Scientist: The target is a GNAT family N-acetyltransferase from Acidimicrobiales, possibly just one domain of it: MNSNFSSLEPLDQNHLVDQFNSGEAEFDDWLRQSAWRNQAAGFSRTYVTTDGSRVVGFHSVSAFALLRADATGRARRQGPGQIPAILLGRLAVDREAQGQGIGAGLLRHAMELAVAASETIGVRMLVVTALRPEAADFYQRFGLTASPTNALDLMITVADIQASM

The starting design is a 68-residue minibinder: MISAQELLSKAPLNIFLALIEFLIDRGYTPSKKISDEIIDELISELESTKPNKYFYRDDMIKFLKSLK

Modelled complex:
């Protein structure tokens, strides 16, 4: 099943996105209409997994400065006014590929990106935005904690990611 | 004068992704230099759009005004 899907790789123009359908039109439309422009302009990096050339799952990450007031735990009490972070802004899996662990794989990849970035530049946290409460439940199972200022904004420190690996 | 990247670094999380899409629609890159005149143009453009075109339209306007 999952052996037919590629390892995650950066979005490029050879990837087929036109029929991507996660059931969330906002993410589907963004992948089809905006993801390449975002990456080409340098605002975000999109990573995909494919069946052949067809994208069946993606996530998108950006550099982000998290306000300490929005942070959880020790970072809220003891950090700088802005906390350097990686924002996982979008994560989606095609409906035909759902139920196969791809979403968990996408999240683990974003966590690995945050750890890798922390080894070369200053990054303390992975922050995600959940589109819906169900997505927030998914992230919480992987150790992310909701922001005190918005239940759909969730985060985990690089240190906690590394401890869970 | 600040870069688009620097402008984004000041943005609240609730408008961050929407602001990126707005800047990209204008063809901006992270290095684009943003003067007060450009901020005024961005505000004017947002104010001229239909109220429901951008979910965070008013929040983006408020943010941009706070930078001047």
């Amino acid at each position: 099943m999952n052996s037919n899907f590629s390892s995650l790789e950066p979005l490029d123009q050879n990837h087929l996105v036109d029929q991507f359908n996660s059931g969330e039109a906002e993410f589907d439309d963004w992948l089809r209409q905006s993801a390449w422009r975002n990456q080409a302009a340098g605002f975000s990096r999109t990573y995909v997994t494919t069946d052949g050339s067809r994208v069946v799952g993606f996530h998108s990450v950006s550099a982000f400065a998290l306000l300490r007031a929005d942070a959880t735990g020790r970072a809220r009490r003891q950090g700088p006014g802005q906390i350097p972070a990686i924002l996982l802004g979008r994560l989606a899996v095609d409906r035909e590929a759902q139920g196969q662990g791809i979403g968990a794989g996408l999240l683990r990849h974003a966590m690995e990106l945050a750890v890798a970035a922390s080894e070369t530049i200053g990054v303390r946290m992975l922050v995600v935005t959940a589109l819906r409460p169900e997505a927030a439940d998914f992230y919480q199972r992987f150790g992310l904690t909701a922001s005190p200022t918005n239940a759909l904004d969730l985060m985990i420190t690089v240190a906690d990611i590394q401890a869970s690996m | 004068m600040i870069s688009a990247q620097e402008l984004l670094s000041k943005a609240p999380l609730n408008i961050f992704l929407a602001l990126i899409e707005f800047l990209i629609d204008r063809g901006y890159t992270p290095s684009k230099k943003i003067s007060d005149e450009i901020i005024d143009e961005l505000i004017s453009e947002l104010e001229s759009t239909k109220p429901n075109k951008y979910f965070y339209r008013d929040d983006m306007i408020k943010f941009l005004k706070s930078l001047k």

Where does it sit?

Colleague: Its second helix lies across target strand residues, including F64 and L87, and reaches the target's helical W30, R37 and N38 and loop residue F43. All structures and binding outcomes here are computed, with no measurements behind them.

Scientist: Would ordering a mutant with L13I, E21D and I24A give me a better binder?

Colleague: Yes, a better one is predicted, and it becomes the parent. All three lie in the second helix. I13 keeps the target's F64, T129 and D153 but loses L87. D21 keeps hydrogen bonds to target W30 and N38, drops S34 and gains a salt bridge with R90. A24 leaves target R37 but stays against N38 and F43. This mutant alone cannot apportion the credit.

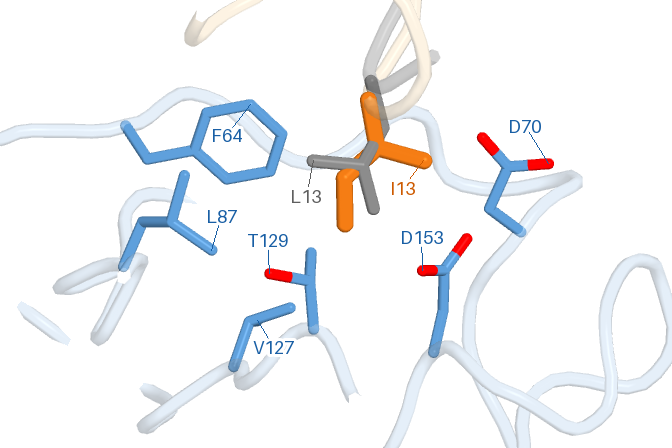
L13I near target F64, L87, T129 and D153, with the old side chain gray, the new one orange and target residues blue. Throughout, dashed lines are the polar contacts of just the one model drawn; only those that persist from model to model count as bonds in the text.

Scientist: Does I20M strengthen the hold on the target?

Colleague: No, predicted binding stays roughly where it was, so I20 remains. Either side chain rests against target F43, suggesting some freedom among hydrophobic residues here.

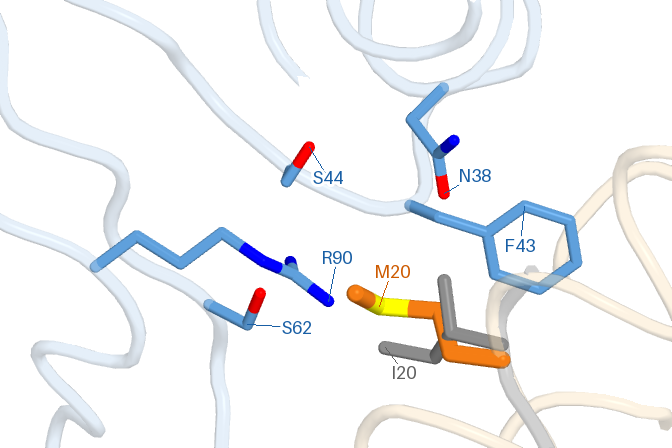
I20M near target N38, F43 and S62.

Scientist: Would the D21K mutant bind less well than the parent?

Colleague: Yes, far less well in the prediction, with no reliable placement on the target. Lysine removes the carboxylate that engages target W30, N38 and R90, and its positive charge probably repels that arginine.

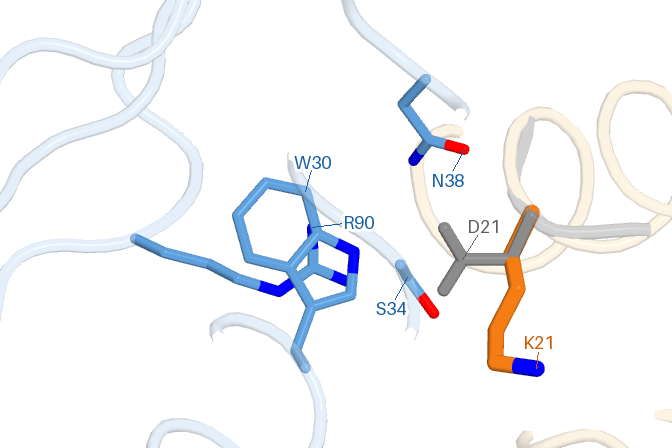
D21K laid onto the parent's pose, beside target W30, S34, N38 and R90.

Scientist: Could you check whether D25A gives the target a stronger partner?

Colleague: It does, computationally, and becomes the parent. D25, in the second helix, forms a salt bridge with target R37, which alanine only grazes. Losing that bridge doesn't explain a gain, though alanine's greater preference for helices may contribute.

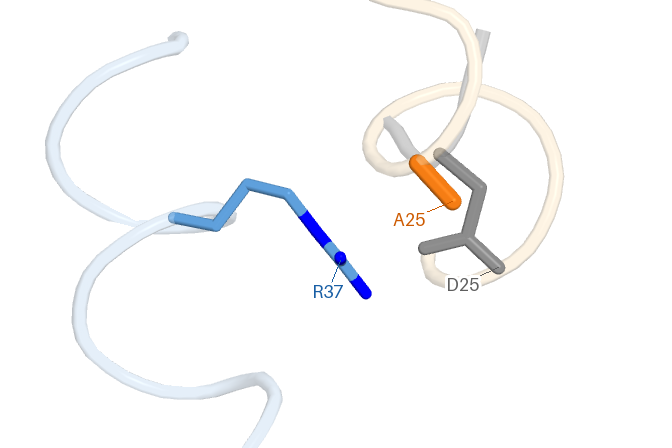
D25A beside target R37.

Scientist: Would E45D give me a better binder?

Colleague: No, an equivalent one is predicted, so E45 stays. In the binder's third helix, neither acid makes lasting contact with the target.

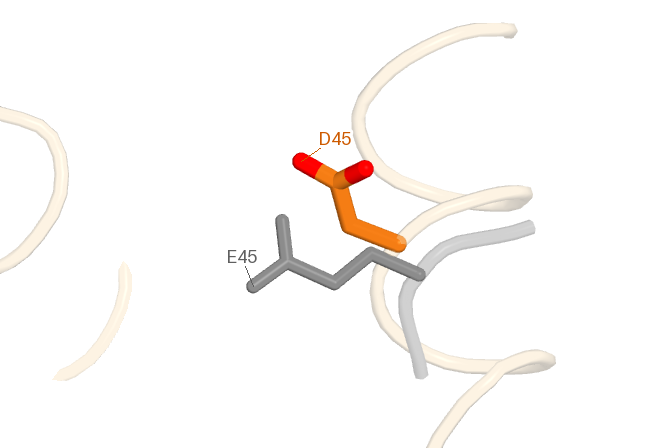
E45D, with no target residue close enough to draw.

Scientist: Does F55R strengthen binding?

Colleague: Yes, in the model, and it is carried forward. The phenylalanine, in a binder loop, leans against target E26. Arginine keeps that contact and adds a salt bridge, plausibly a better match for an acidic neighbor. Elsewhere, binder I13 gains target L87, while binder L17 loses target R90.

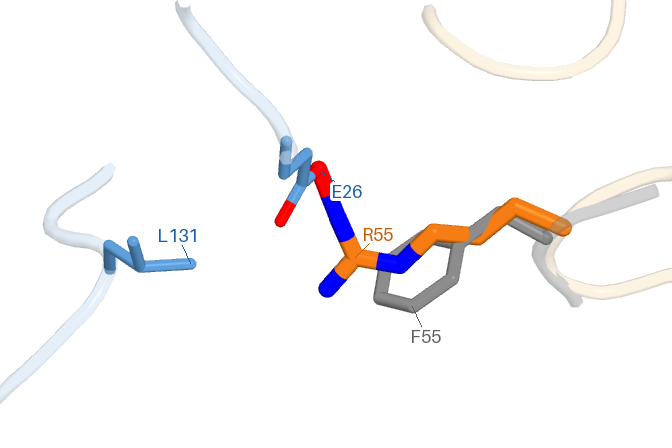
F55R near target E26 and L131.

Scientist: Would a mutant with I13R, A24I and R55K bind less well?

Colleague: Yes, it is predicted to be far worse, and no convincing complex emerges. It puts a charge by the target's hydrophobic F64 and L87, adds bulk by N38 and F43, and shortens the partner of E26. The first two seem likelier causes, but the substitutions aren't separated here.

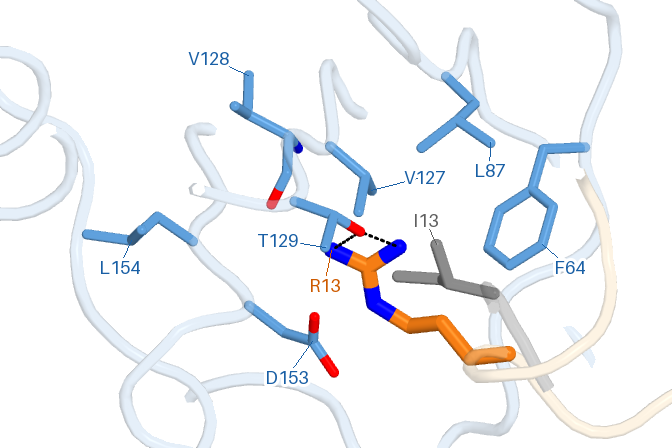
I13R among target F64, L87, V127, T129 and D153.

Scientist: Does F16M give the target a stronger partner?

Colleague: No, an equivalent one by prediction, so F16 stays. This second-helix ring covers target S62, F64 and L87, while methionine retains only F64. Binder L23 also loses target F43. The contacts don't explain why this costs so little.

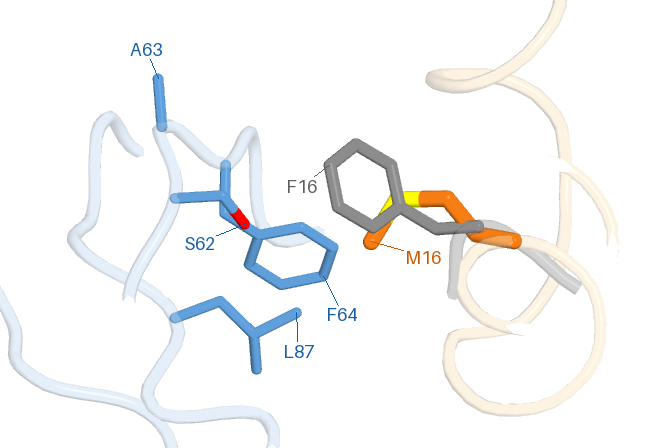
F16M near target S62, F64 and L87.

Scientist: Would ordering A24L get me a better binder?

Colleague: No, a far worse one is expected. Leucine adds target R37 and A41 to alanine's N38 and F43, but binder I13, F16 and L23 lose target L87, S62 and F43, respectively. I infer that the bulk disturbs how the helix sits, outweighing its local contacts.

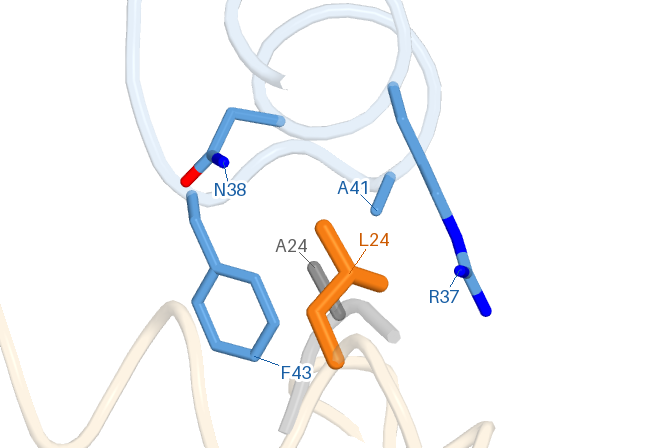
A24L among target R37, N38, A41 and F43.

Scientist: Does I13S strengthen the hold?

Colleague: No, predicted binding gets weaker. Serine hydrogen-bonds to target D153 but gives up isoleucine's packing against F64, L87 and T129. That polar bond apparently cannot replace the hydrophobic burial.

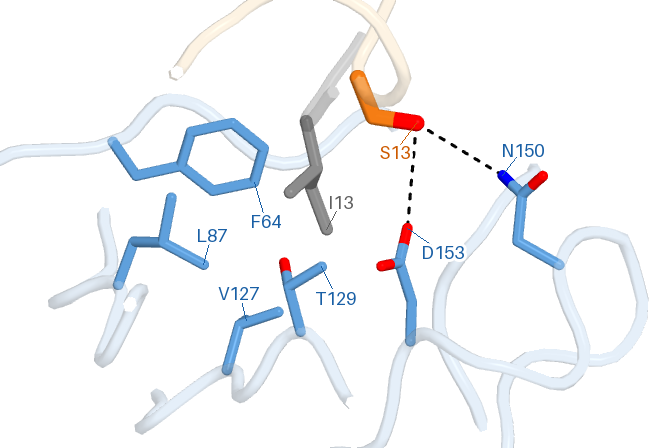
I13S near target F64, L87, T129 and D153.

Scientist: Would the D21E mutant bind less well than the parent?

Colleague: Yes, less well in the model, which supports the earlier switch to aspartate. Glutamate keeps target W30, N38 and R90 and adds S34 and a salt bridge with R37. However, binder I13, A24 and R55 lose packing against target L87, N38 and E26, respectively. The longer acid may fit only by shifting the binder.

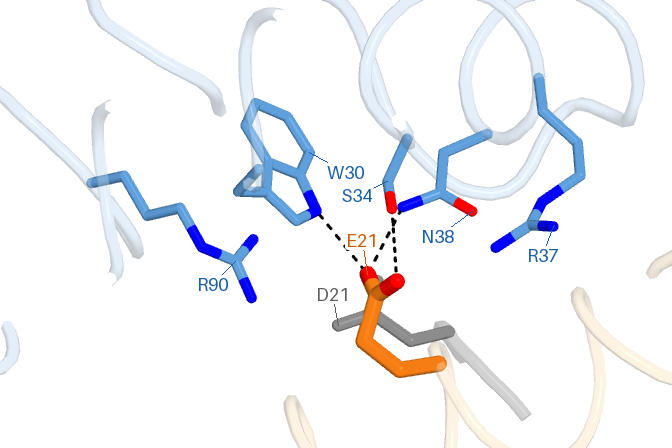
D21E among target W30, S34, R37, N38 and R90.

Scientist: Can you check whether K10R, I20L and R55K together make a stronger partner?

Colleague: They make an equivalent one, computationally, and none is kept. In the first helix, K10 only brushes target Q82, and arginine finds no stable contact. L20 touches target N38 as well as F43. K55 keeps the salt bridge to target E26 but loses the packing. These conservative substitutions seem tolerated, though their effects could offset each other.

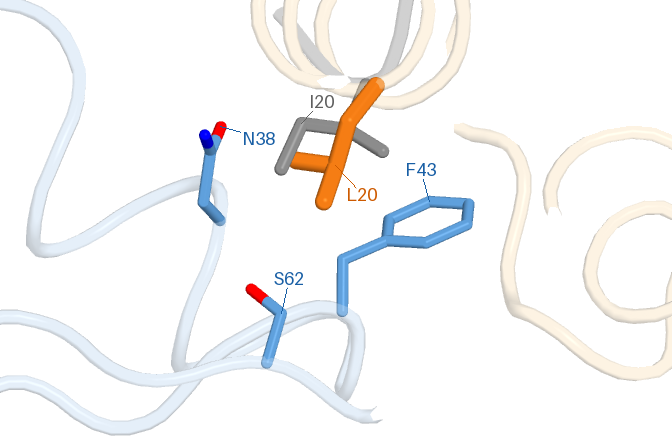
I20L near target N38, F43 and S62.

Scientist: Would K10M alone give me a better binder?

Colleague: No, an equivalent one is expected, so K10 stays. Methionine loses the faint touch on target Q82, suggesting this side chain contributes little.

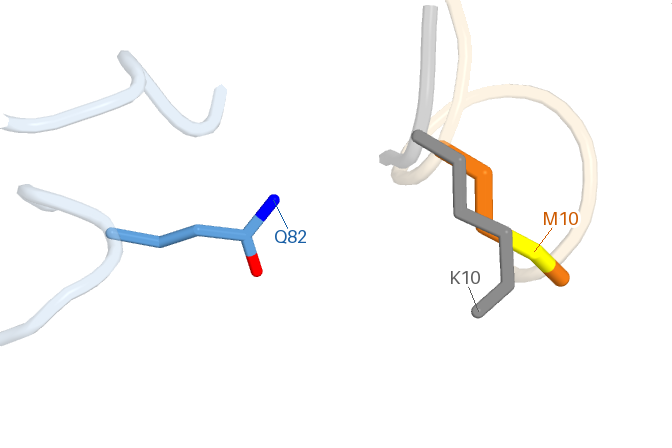
K10M near target Q82.

Scientist: Does A24E strengthen binding?

Colleague: No, modelled binding weakens. Glutamate keeps target N38 and F43 and forms a salt bridge with R37, but binder R55 loses packing against target E26, among other shifts. As with leucine, size is the likely problem.

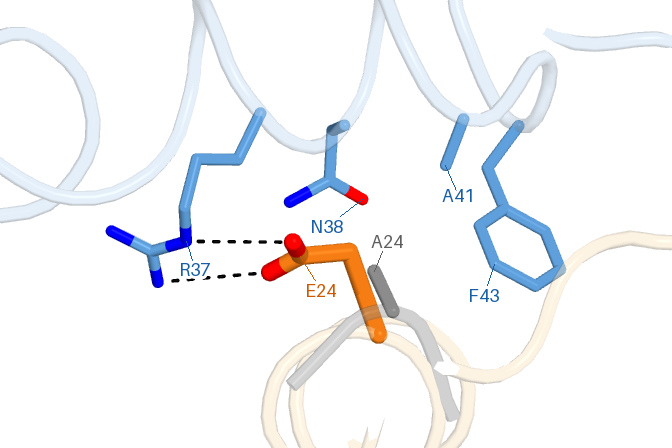
A24E among target R37, N38, A41 and F43.

Scientist: Would the A24S mutant bind less well?

Colleague: No, about as well by prediction, and A24 remains. Serine hydrogen-bonds to target R37 and N38 and still meets F43, suggesting that smallness matters more than polarity. Binder I13 and L23 lose target L87 and F43 here too, so those losses alone can't explain the leucine result.

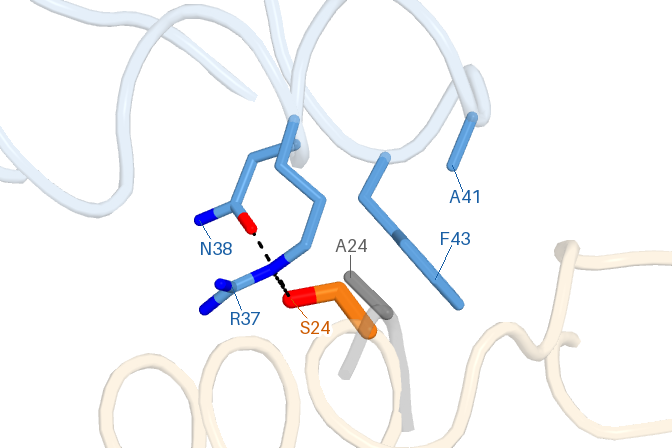
A24S among target R37, N38, A41 and F43.

Scientist: Does I13V give the target a stronger partner?

Colleague: No, an equivalent one is predicted, so I13 stays. Valine misses target L87 but keeps F64, T129 and D153, apparently preserving enough of the packing that serine loses.

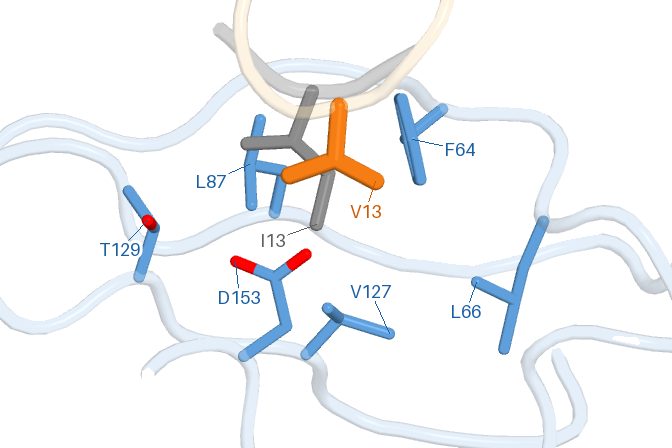
I13V near target F64, L87, T129 and D153.

Scientist: Which design is best overall?

Colleague: The one carrying L13I, E21D, I24A, D25A and F55R. It is predicted to bind far better than the start, with a confidently modelled interface: MISAQELLSKAPINIFLALIDFLAARGYTPSKKISDEIIDELISELESTKPNKYRYRDDMIKFLKSLK

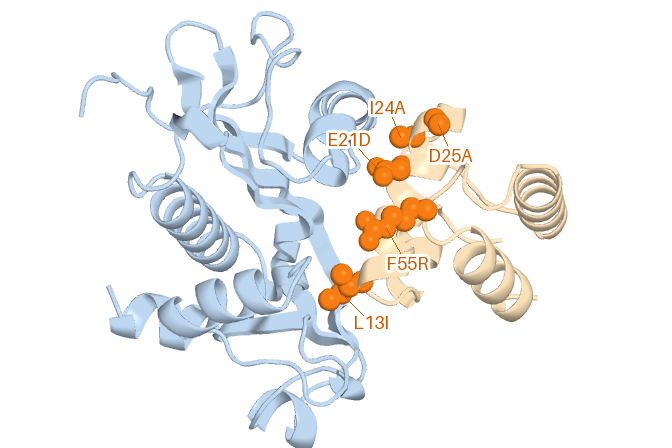
The final complex, with the target pale blue, the binder pale orange and side chains that differ from the start as orange spheres.

Scientist: So what does this target want from a binder?

Colleague: The predictions favor a helix with a hydrophobic face. Binder I13, F16 and L17 cover the patch around target F64 and L87, while L8, I20, L23 and P30 gather around target F43. Position 13 suits isoleucine or valine, and 16 and 20 each tolerate methionine.

They also favor aspartate at 21 for target W30, N38 and R90, alanine or serine at 24, alanine over aspartate at 25, and a positive side chain at 55 for target E26, with arginine the best supported. The substitutions tried at 10 and 45 make little difference.

They argue against serine and probably arginine at 13, lysine or glutamate at 21, and bulk at 24. Salt bridges to target R37 aren't worth chasing, since the designs forming one from 21, 24 or 25 are predicted to bind less well than their counterparts without it.